# Mutating an antibody against the LuxQ response regulatory domain

The target is the response regulatory domain of LuxQ, the autoinducer 2 sensor kinase/phosphatase of Vibrio parahaemolyticus serotype O3:K6. The site is largely helical, takes in a strand and nearby loops, and mixes charged and hydrophobic side chains.

Target sequence: KVLLVEDNHTNAFILKAFCTKYKMQVDWAKDGLEAMEFLKDHSYDLILMDNQLPHLGGIETTKEIRQNLKLGTPIYACTADTAQETSDAFMEAGANYVLLKPIKENALHEAFVDFK

Starting antibody Fv: VH: EVQLQESGPSLVKPSQTLSLTCSVTGDLIKIGYWSWIRKFPGNKLEYMGYIYVKGGTEYHPSLKSRISITRDTSKNQYYLQLNSVTTEDTATYYCARGSLEYWGQGTSVTVSS VL: DIVLTQSPATLSVTPGDSVSLSCRASQSVYESLHWYQQKSHESPRLLIKYASQLLSGIPSRFSGSGSGTDFTLSINSVETEDFGMYFCQQSEEFPYTFGGGTKLEIK

Modelled complex:
């Protein structure tokens, strides 16, 4: 079961379709606040965390999941920013992996293979 | 189990400030977001606003000039302050966890001279 | 602000009847539409989130459908405990808004 944190409806629809193709159930949170609410009430095997989210960005949401919810669920960050500083900030916040946008089906497939 | 309970005065005079407290058990208010909603006579519901991580807030535009939502994470309480009330602010006030799955019991507030 | 229009304003039915309640949005809210029940002297109770997702503990006689601007809450074989007010609410665009409600009452 996957928690997809993505504020863009089109991106969320595409990623949801890829996950469903690999027989993964997906809940969609459109920002970090909604993601925190889902994580209070549900367990997930993987979190796909977008970087730029309204109100609470992806890096800060990752920190909140680790520090306040104290969850060890794998977090794969998704960012269009190629700067090493962004990737380092996600890893320091507690992410397990960073995927560069635009996320292609084959890149997501390879990430799921490594996850299993 | 998550429980929310509103407390505060049931009667407030026009032009004064309405102050309400939401006490939360079974969850930590420092996590996620926490809302105030009110129900007017005639069954009209209004989402007033919420407070979230590190004290950030979002307020209904029509209330933005006179509403304040704050919190005290050490008491696990958050607060509504509505300034310069009129009789049109007479309503039942609810606190609720952000997803609106958990609501307080509601508190009836009458604004009257 | 997104306006949610609920119809009808009142439904009078006998227990055992099946009913449908309508919620129409002034612009697309995609699937970010939620349904609540409120009985006399109680707080609202979330029944359905994201148009069609039934909450745990809610009887299976409740179901939701729709997307975009037109949404329906259905109750198959109404029971006496189901009478009360029903509200739709959107969470697509702040300020979040509620519909005006439908009263489900005994005939």
């Amino acid at each position: 079961k996957v928690l997809l944190v993505e504020d863009n409806h089109t991106n969320a629809f595409i990623l949801k379709a890829f996950c469903t193709k690999y027989k993964m159930q997906v809940d969609w949170a459109k920002d970090g606040l909604e993601a925190m609410e889902f994580l209070k009430d549900h367990s997930y095997d993987l979190i796909l965390m977008d970087n730029q989210l309204p109100h609470l960005g992806g890096i800060e949401t990752t920190k909140e999941i680790r520090q306040n919810l104290k969850l060890g669920t794998p977090i794969y960050a998704c960012t269009a920013d190629t700067a090493q500083e962004t990737s380092d900030a996600f890893m320091e916040a507690g992410a397990n992996y960073v995927l560069l946008k635009p996320i292609k089906e084959n890149a997501l497939h390879e990430a799921f293979v490594d996850f299993k | 189990e998550v429980q929310l309970q509103e407390s505060g005065p049931s009667l407030v005079k026009p032009s004064q400030t309405l102050s309400l407290t939401c006490s939360v058990t079974g969850d930590l208010i420092k996590i996620g977001y926490w809302s105030w909603i009110r129900k007017f006579p005639g069954n009209k519901l209004e989402y007033m606003g919420y407070i979230y991580v590190k004290g950030g807030t979002e307020y209904h535009p029509s209330l933005k000039s006179r509403i304040s939502i704050t919190r005290d994470t050490s008491k696990n309480q958050y607060y509504l302050q509505l300034n310069s009330v009129t009789t049109e602010d007479t309503a039942t006030y609810y606190c609720a966890r952000g997803s609106l799955e958990y609501w307080g019991q509601g508190t009836s507030v009458t604004v009257s001279s | 602000d997104i306006v949610l229009t609920q119809s009808p304003a009142t439904l009078s039915v006998t227990p055992g009847d099946s009913v449908s309640l309508s919620c129409r949005a002034s612009q697309s809210v995609y699937e970010s539409l939620h349904w609540y029940q409120q009985k006399s002297h109680e707080s609202p109770r979330l029944l359905i989130k994201y148009a069609s997702q039934l909450l745990s503990g809610i009887p299976s006689r409740f179901s939701g459908s729709g997307s975009g601007t037109d949404f329906t809450l259905s109750i198959n074989s109404v029971e006496t405990e189901d009478f009360g007010m029903y509200f739709c609410q959107q969470s697509e665009e702040f300020p979040y808004t509620f519909g005006g409600g439908t009263k489900l009452e005994i005939k």

Binder residues carry H: for the heavy chain or L: for the light chain, numbered sequentially along each; unprefixed residues are the target's. Each mutant is made from and compared with the parent sequence, the best design so far. Nothing here is measured: structures and outcomes alike are computed.

## Mutant 1

Does H:Y52F + H:S99N make this a weaker binder?

Prediction: Yes, much weaker. In the parent sequence, H:Y52 rests against L33 and H55, while H:S99 grazes E37. The mutant cannot be placed reliably, so either the missing hydroxyl or the larger asparagine could be responsible.

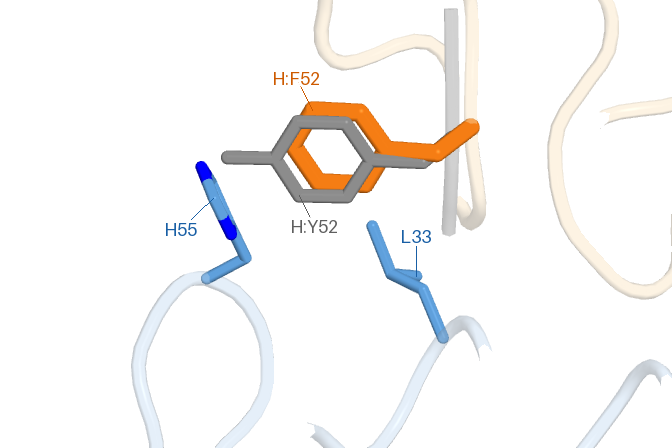
H:Y52F beside L33 and H55, with the old side chain gray, the new one orange and target residues blue. These views use one predicted model apiece and draw its polar contacts as dashes; the text goes by what most predictions agree on, which may be fewer bonds.

## Mutant 2

Would swapping in H:I31L + H:Y52N + L:E92D be an upgrade?

Prediction: No, a large downgrade. The mutations reshape H:I31 against K40, N68 and L69, remove the H:Y52 ring, and shorten L:E92, which hydrogen-bonds to H9. Poorer packing is plausible, but no dependable complex emerges to show it.

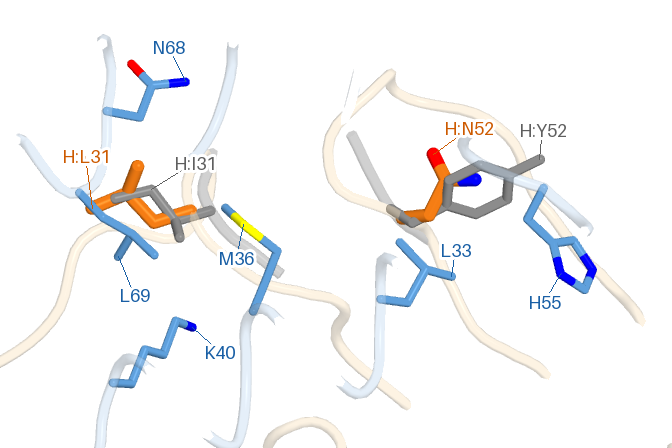
H:I31L + H:Y52N overlaid on the parent pose, near L33, K40, H55, N68 and L69.

## Mutant 3

Is H:G32N + H:Y52D + L:E92V a gain or a loss for binding?

Prediction: Seemingly a heavy loss. H:G32 lies just against M36, E37 and K40, where a side chain may not fit. Aspartate would put charge beside hydrophobic L33, and valine's side chain cannot hydrogen-bond to H9.

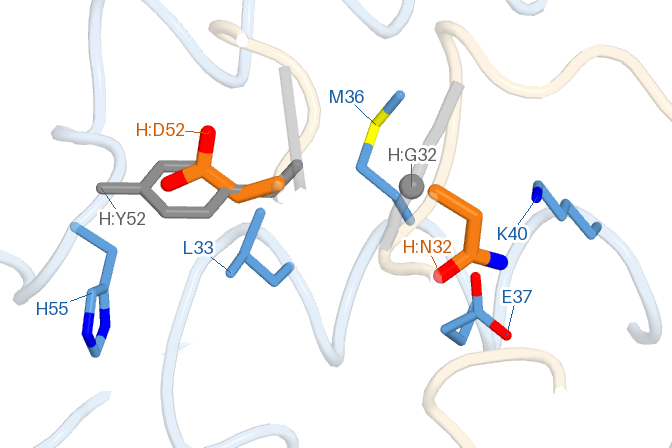
H:G32N + H:Y52D overlaid on the parent pose, near L33, M36, E37, K40 and H55.

## Mutant 4

What happens to binding with H:Y52A + H:E58D + L:S91K?

Prediction: It decreases sharply. H:Y52 and H:E58 both contact H55, and shorter replacements may not reach it. L:S91 makes a backbone hydrogen bond to K30, so lysine there could bring two positive charges together.

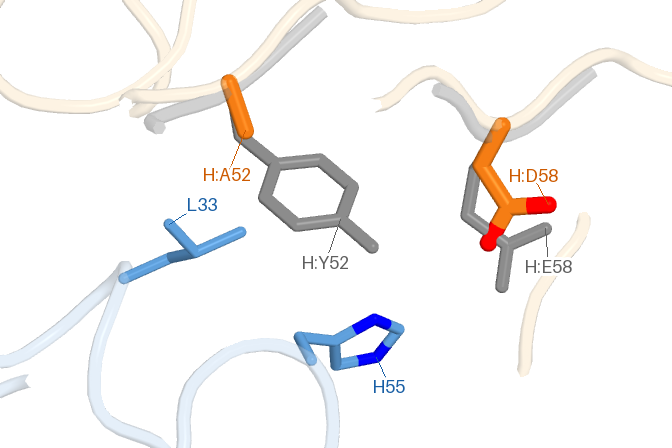
H:Y52A + H:E58D beside L33 and H55.

## Mutant 5

Would H:I31Y + H:Y33V + L:E92M tighten or loosen the grip?

Prediction: Loosen it greatly. H:Y33 lies across L33 and E37, a span valine probably cannot cover. Tyrosine may crowd the space H:I31 occupies, and methionine gives up the carboxylate facing H9.

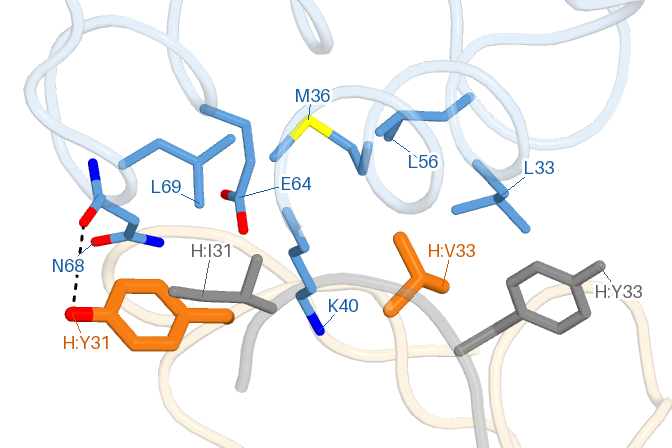
H:I31Y + H:Y33V near L33, M36, K40, N68 and L69.

## Mutant 6

Would H:K54Y + L:Y30D + L:S32D compromise the binder's hold?

Prediction: Yes, probably severely. Tyrosine cannot keep the salt bridge from H:K54 to E60, and L:Y30D removes a ring from H9. L:D32 might attract nearby K30, but the modelled arrangement is too uncertain to tell.

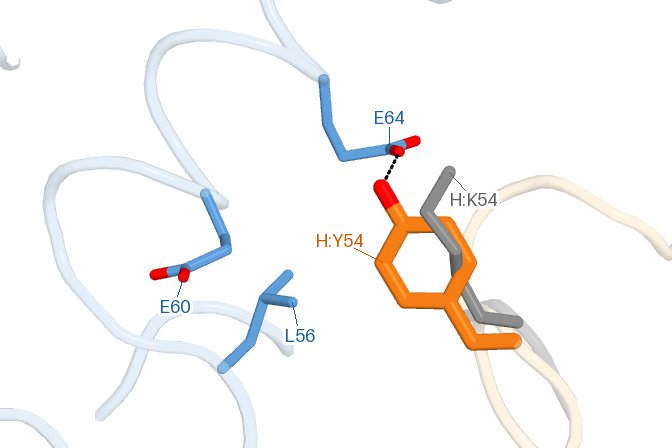
H:K54Y beside L56, E60 and E64.

## Mutant 7

Does H:I31Y + H:V53I + H:K54Y weaken binding?

Prediction: Yes, considerably. All three side chains gain bulk, including H:V53 against L56 and E64, and the charge facing E60 disappears. Both tyrosines appear in earlier losses, though neither is tested alone.

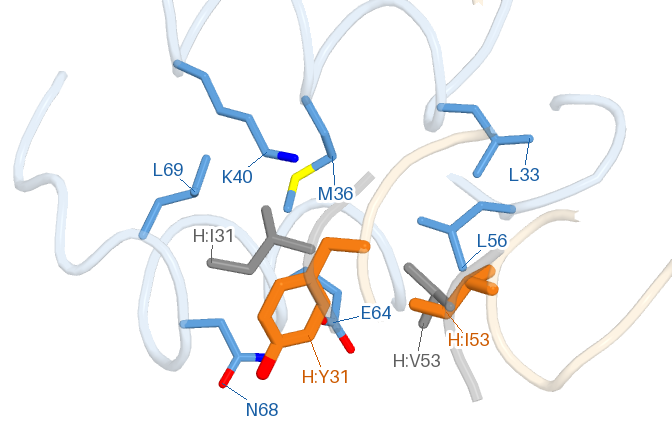
H:I31Y + H:V53I near K40, L56, E64, N68 and L69.

## Mutant 8

Suppose H:V53K + H:G56R + H:E101K is swapped in. Is that an upgrade?

Prediction: Yes, an upgrade. H:K53 trades valine's contact with L56 for salt bridges to E60 and E64. H:R56 also pairs with E60, where glycine has no steady contact, and H:E101K removes a negative charge beside D41. Elsewhere, H:K54 loses its E60 bridge and L:S32 gains a hydrogen bond to K30.

Better charge matching with these acidic residues probably explains the combined gain. This mutant becomes the parent sequence.

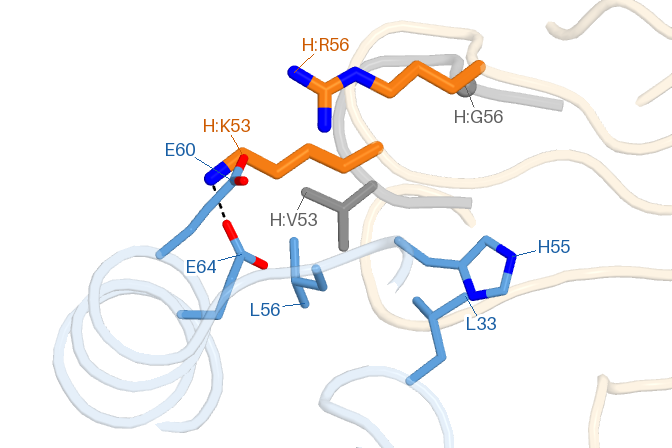
H:V53K + H:G56R near L56, E60 and E64.

## Mutant 9

Does binding gain or lose from H:R97F + L:Y50D?

Prediction: It seems to lose a great deal. H:R97 forms salt bridges with E37 and D41, which phenylalanine cannot do. L:Y50 hydrogen-bonds to E34 and leans on F38; aspartate offers no ring and may repel E34.

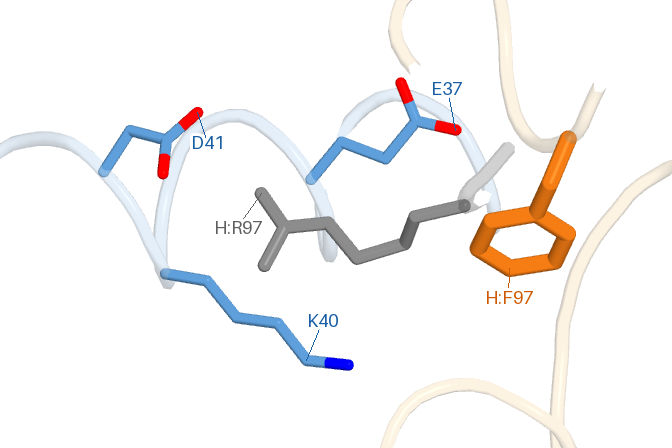
H:R97F beside E37, K40 and D41.

## Mutant 10

How does binding respond to H:R97S + L:Y30K?

Prediction: It falls steeply. Serine removes the like charge that H:R97 holds near K40, but also forfeits the bridges to E37 and D41, which may matter more. Losing the L:Y30 ring against H9 could contribute too.

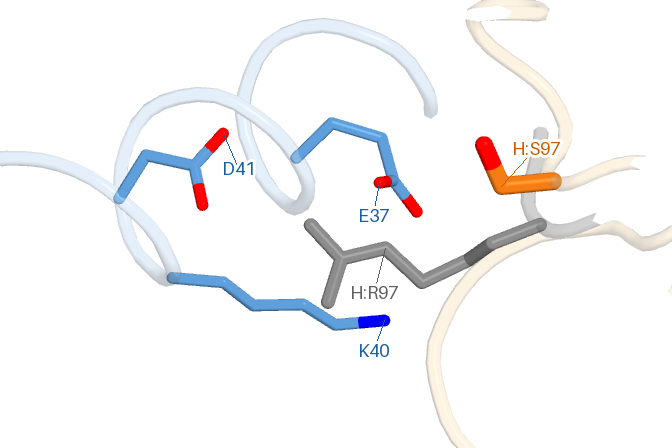
H:R97S beside E37, K40 and D41.

## Mutant 11

Does the grip tighten or loosen with H:D27G + H:I31H + H:Y33S?

Prediction: It loosens markedly. Glycine cannot supply the H:D27 salt bridge to K40, histidine makes the H:I31 packing surface more polar, and serine removes the ring over L33 and E37. Their separate effects are unresolved.

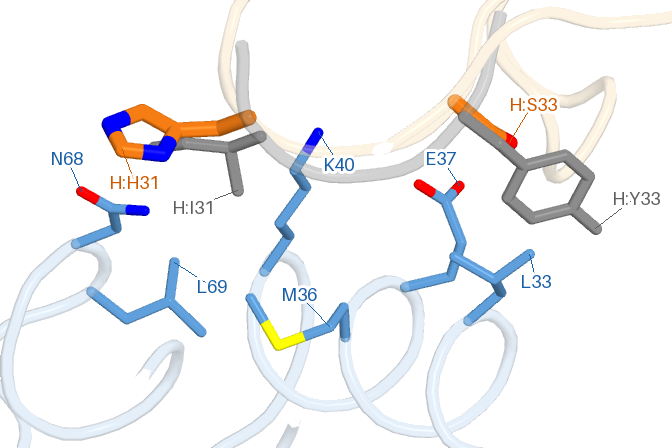
H:I31H + H:Y33S overlaid on the parent pose, near L33, E37, K40, N68 and L69.

## Mutant 12

Is H:K30A + H:Y50F + H:K53V likely to compromise the hold?

Prediction: Unlikely; the hold probably tightens. H:F50 keeps the L33 contact and packs against H55 instead of hydrogen-bonding to it. The restored H:V53 gives up both salt bridges and sits against L56 and E64. H:K30A merely exchanges a glancing contact with N68 for one with E64.

Nonpolar packing may suit this leucine-bearing patch, and the earlier gain need not have come from H:K53. This mutant becomes the parent sequence.

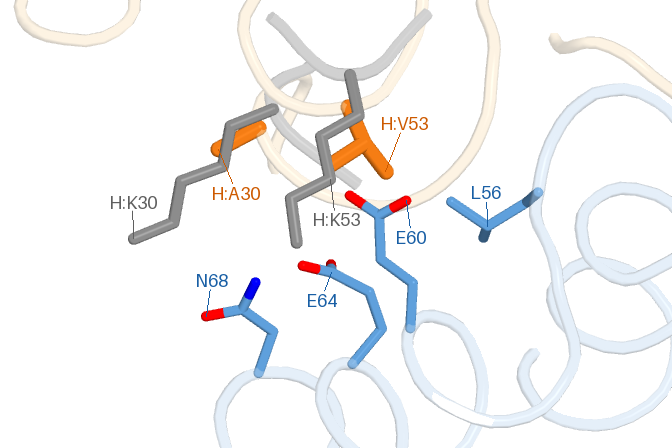
H:K30A + H:K53V near L56, E60, E64 and N68.

## Mutant 13

Is the binder weaker with H:G32H + L:Y30L + L:Y50P?

Prediction: Yes, far weaker. Histidine may crowd M36 and K40, which H:G32 only brushes. Leucine replaces the ring against H9, while proline removes the tyrosine contacting E34 and F38 and could distort the loop.

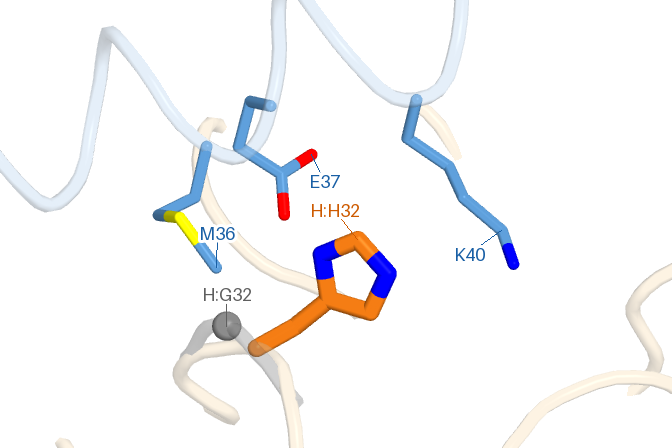
H:G32H beside M36, E37 and K40.

## Mutant 14

Would L:S32K + L:S91N count as an upgrade?

Prediction: Yes, binding improves. Where L:S32 hydrogen-bonds to K30, L:K32 lies along W28 and K30, hydrogen-bonds to the W28 backbone and forms a salt bridge with E34. L:N91 keeps the backbone hydrogen bond to K30 and adds a hydrogen bond to E34. Nearby, L:Y30 and L:E31 now meet W28, and L:E31 pairs with K16.

The longer side chains apparently reach partners that serine cannot. Both mutations join the parent sequence.

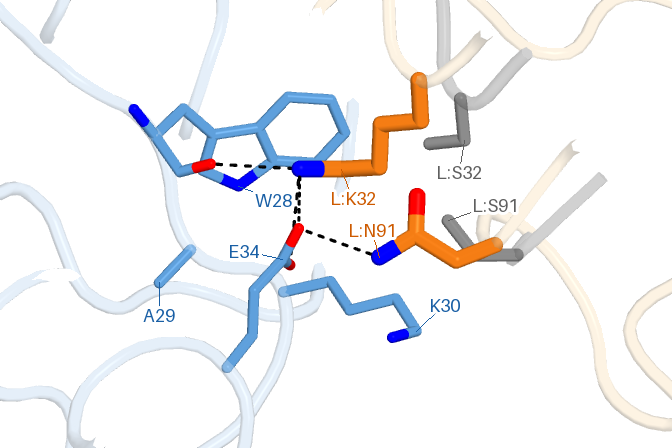
L:S32K + L:S91N beside W28, A29, K30 and E34.

## Mutant 15

What does introducing L:K32R + L:Y96D do to binding?

Prediction: It stays about the same. L:R32 keeps lysine's contacts, though its charge sits close to K30. L:D96 loses tyrosine's hydrogen bond and packing with K30, and L:Y30 leaves W28. The contacts do not explain why these losses cost so little. The parent sequence is retained.

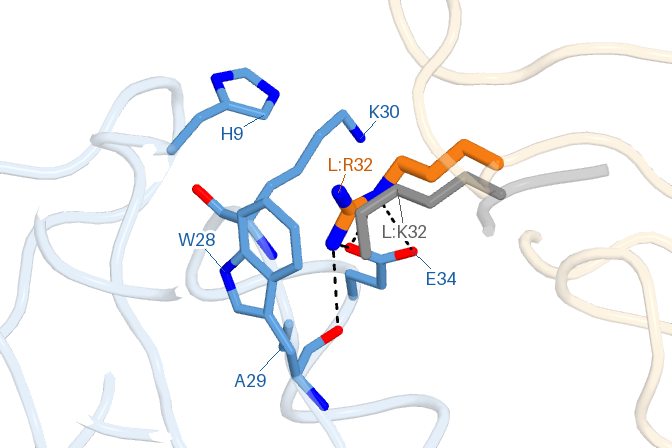
L:K32R near W28, K30 and E34.

## Mutant 16

Would H:V53P + H:R97S + L:Y50R make the grip tighter or looser?

Prediction: Much looser. Serine again removes the charge bridging E37 and D41, and proline may bend the loop beside L56 and E64. L:R50 could pair with E34 but sacrifices the ring against F38. Without a trustworthy structure, these remain inferences.

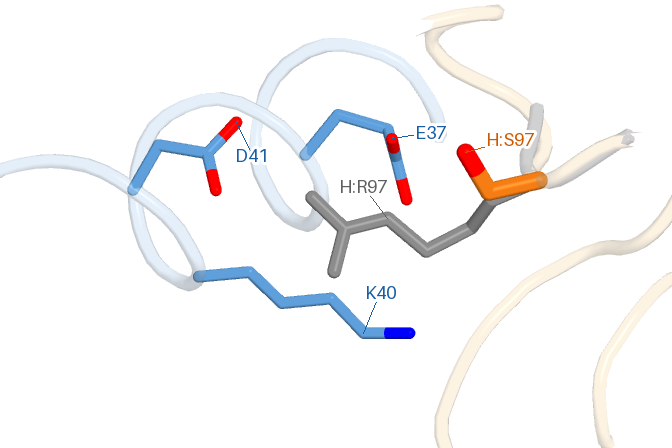
H:R97S overlaid on the parent pose, beside E37, K40 and D41.

## The resulting design

Mutant 14 is the best overall, with predicted binding far better than the start. It carries H:K30A + H:Y50F + H:G56R + H:E101K + L:S32K + L:S91N.

Final sequence: VH: EVQLQESGPSLVKPSQTLSLTCSVTGDLIAIGYWSWIRKFPGNKLEYMGFIYVKGRTEYHPSLKSRISITRDTSKNQYYLQLNSVTTEDTATYYCARGSLKYWGQGTSVTVSS VL: DIVLTQSPATLSVTPGDSVSLSCRASQSVYEKLHWYQQKSHESPRLLIKYASQLLSGIPSRFSGSGSGTDFTLSINSVETEDFGMYFCQQNEEFPYTFGGGTKLEIK

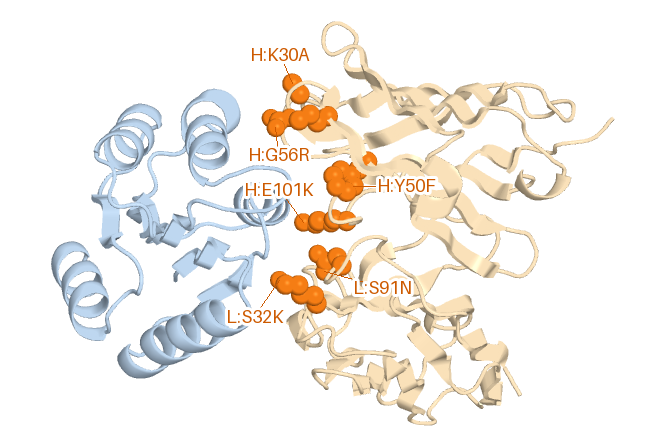
The final complex, with the target pale blue, the binder pale orange and side chains that differ from the start as orange spheres.

## What this target wants

The predictions favor positive side chains facing the target's acids: H:K54 and H:R56 at E60, H:R97 at E37 and D41, H:K101 at D41, and L:K32 at E34. Acidic H:D27 and L:E31 complement K40 and K16, while polar H:E58, L:N91 and L:E92 hydrogen-bond to H55, E34 and H9.

They also favor aromatic rings at H:Y33, H:F50 and H:Y52 around L33, at L:Y50 against F38, and at L:Y30 against H9 and W28. Compact hydrophobic H:I31 and H:V53 meet L69 and L56.

The changes to avoid, judging by the predicted losses, are removing those rings or the H:R97 charge, enlarging H:G32, and replacing H:I31 or H:Y52, even conservatively. Every mutant combines mutations, so these preferences rest on recurring patterns and modelled contacts, with no single mutation's effect isolated.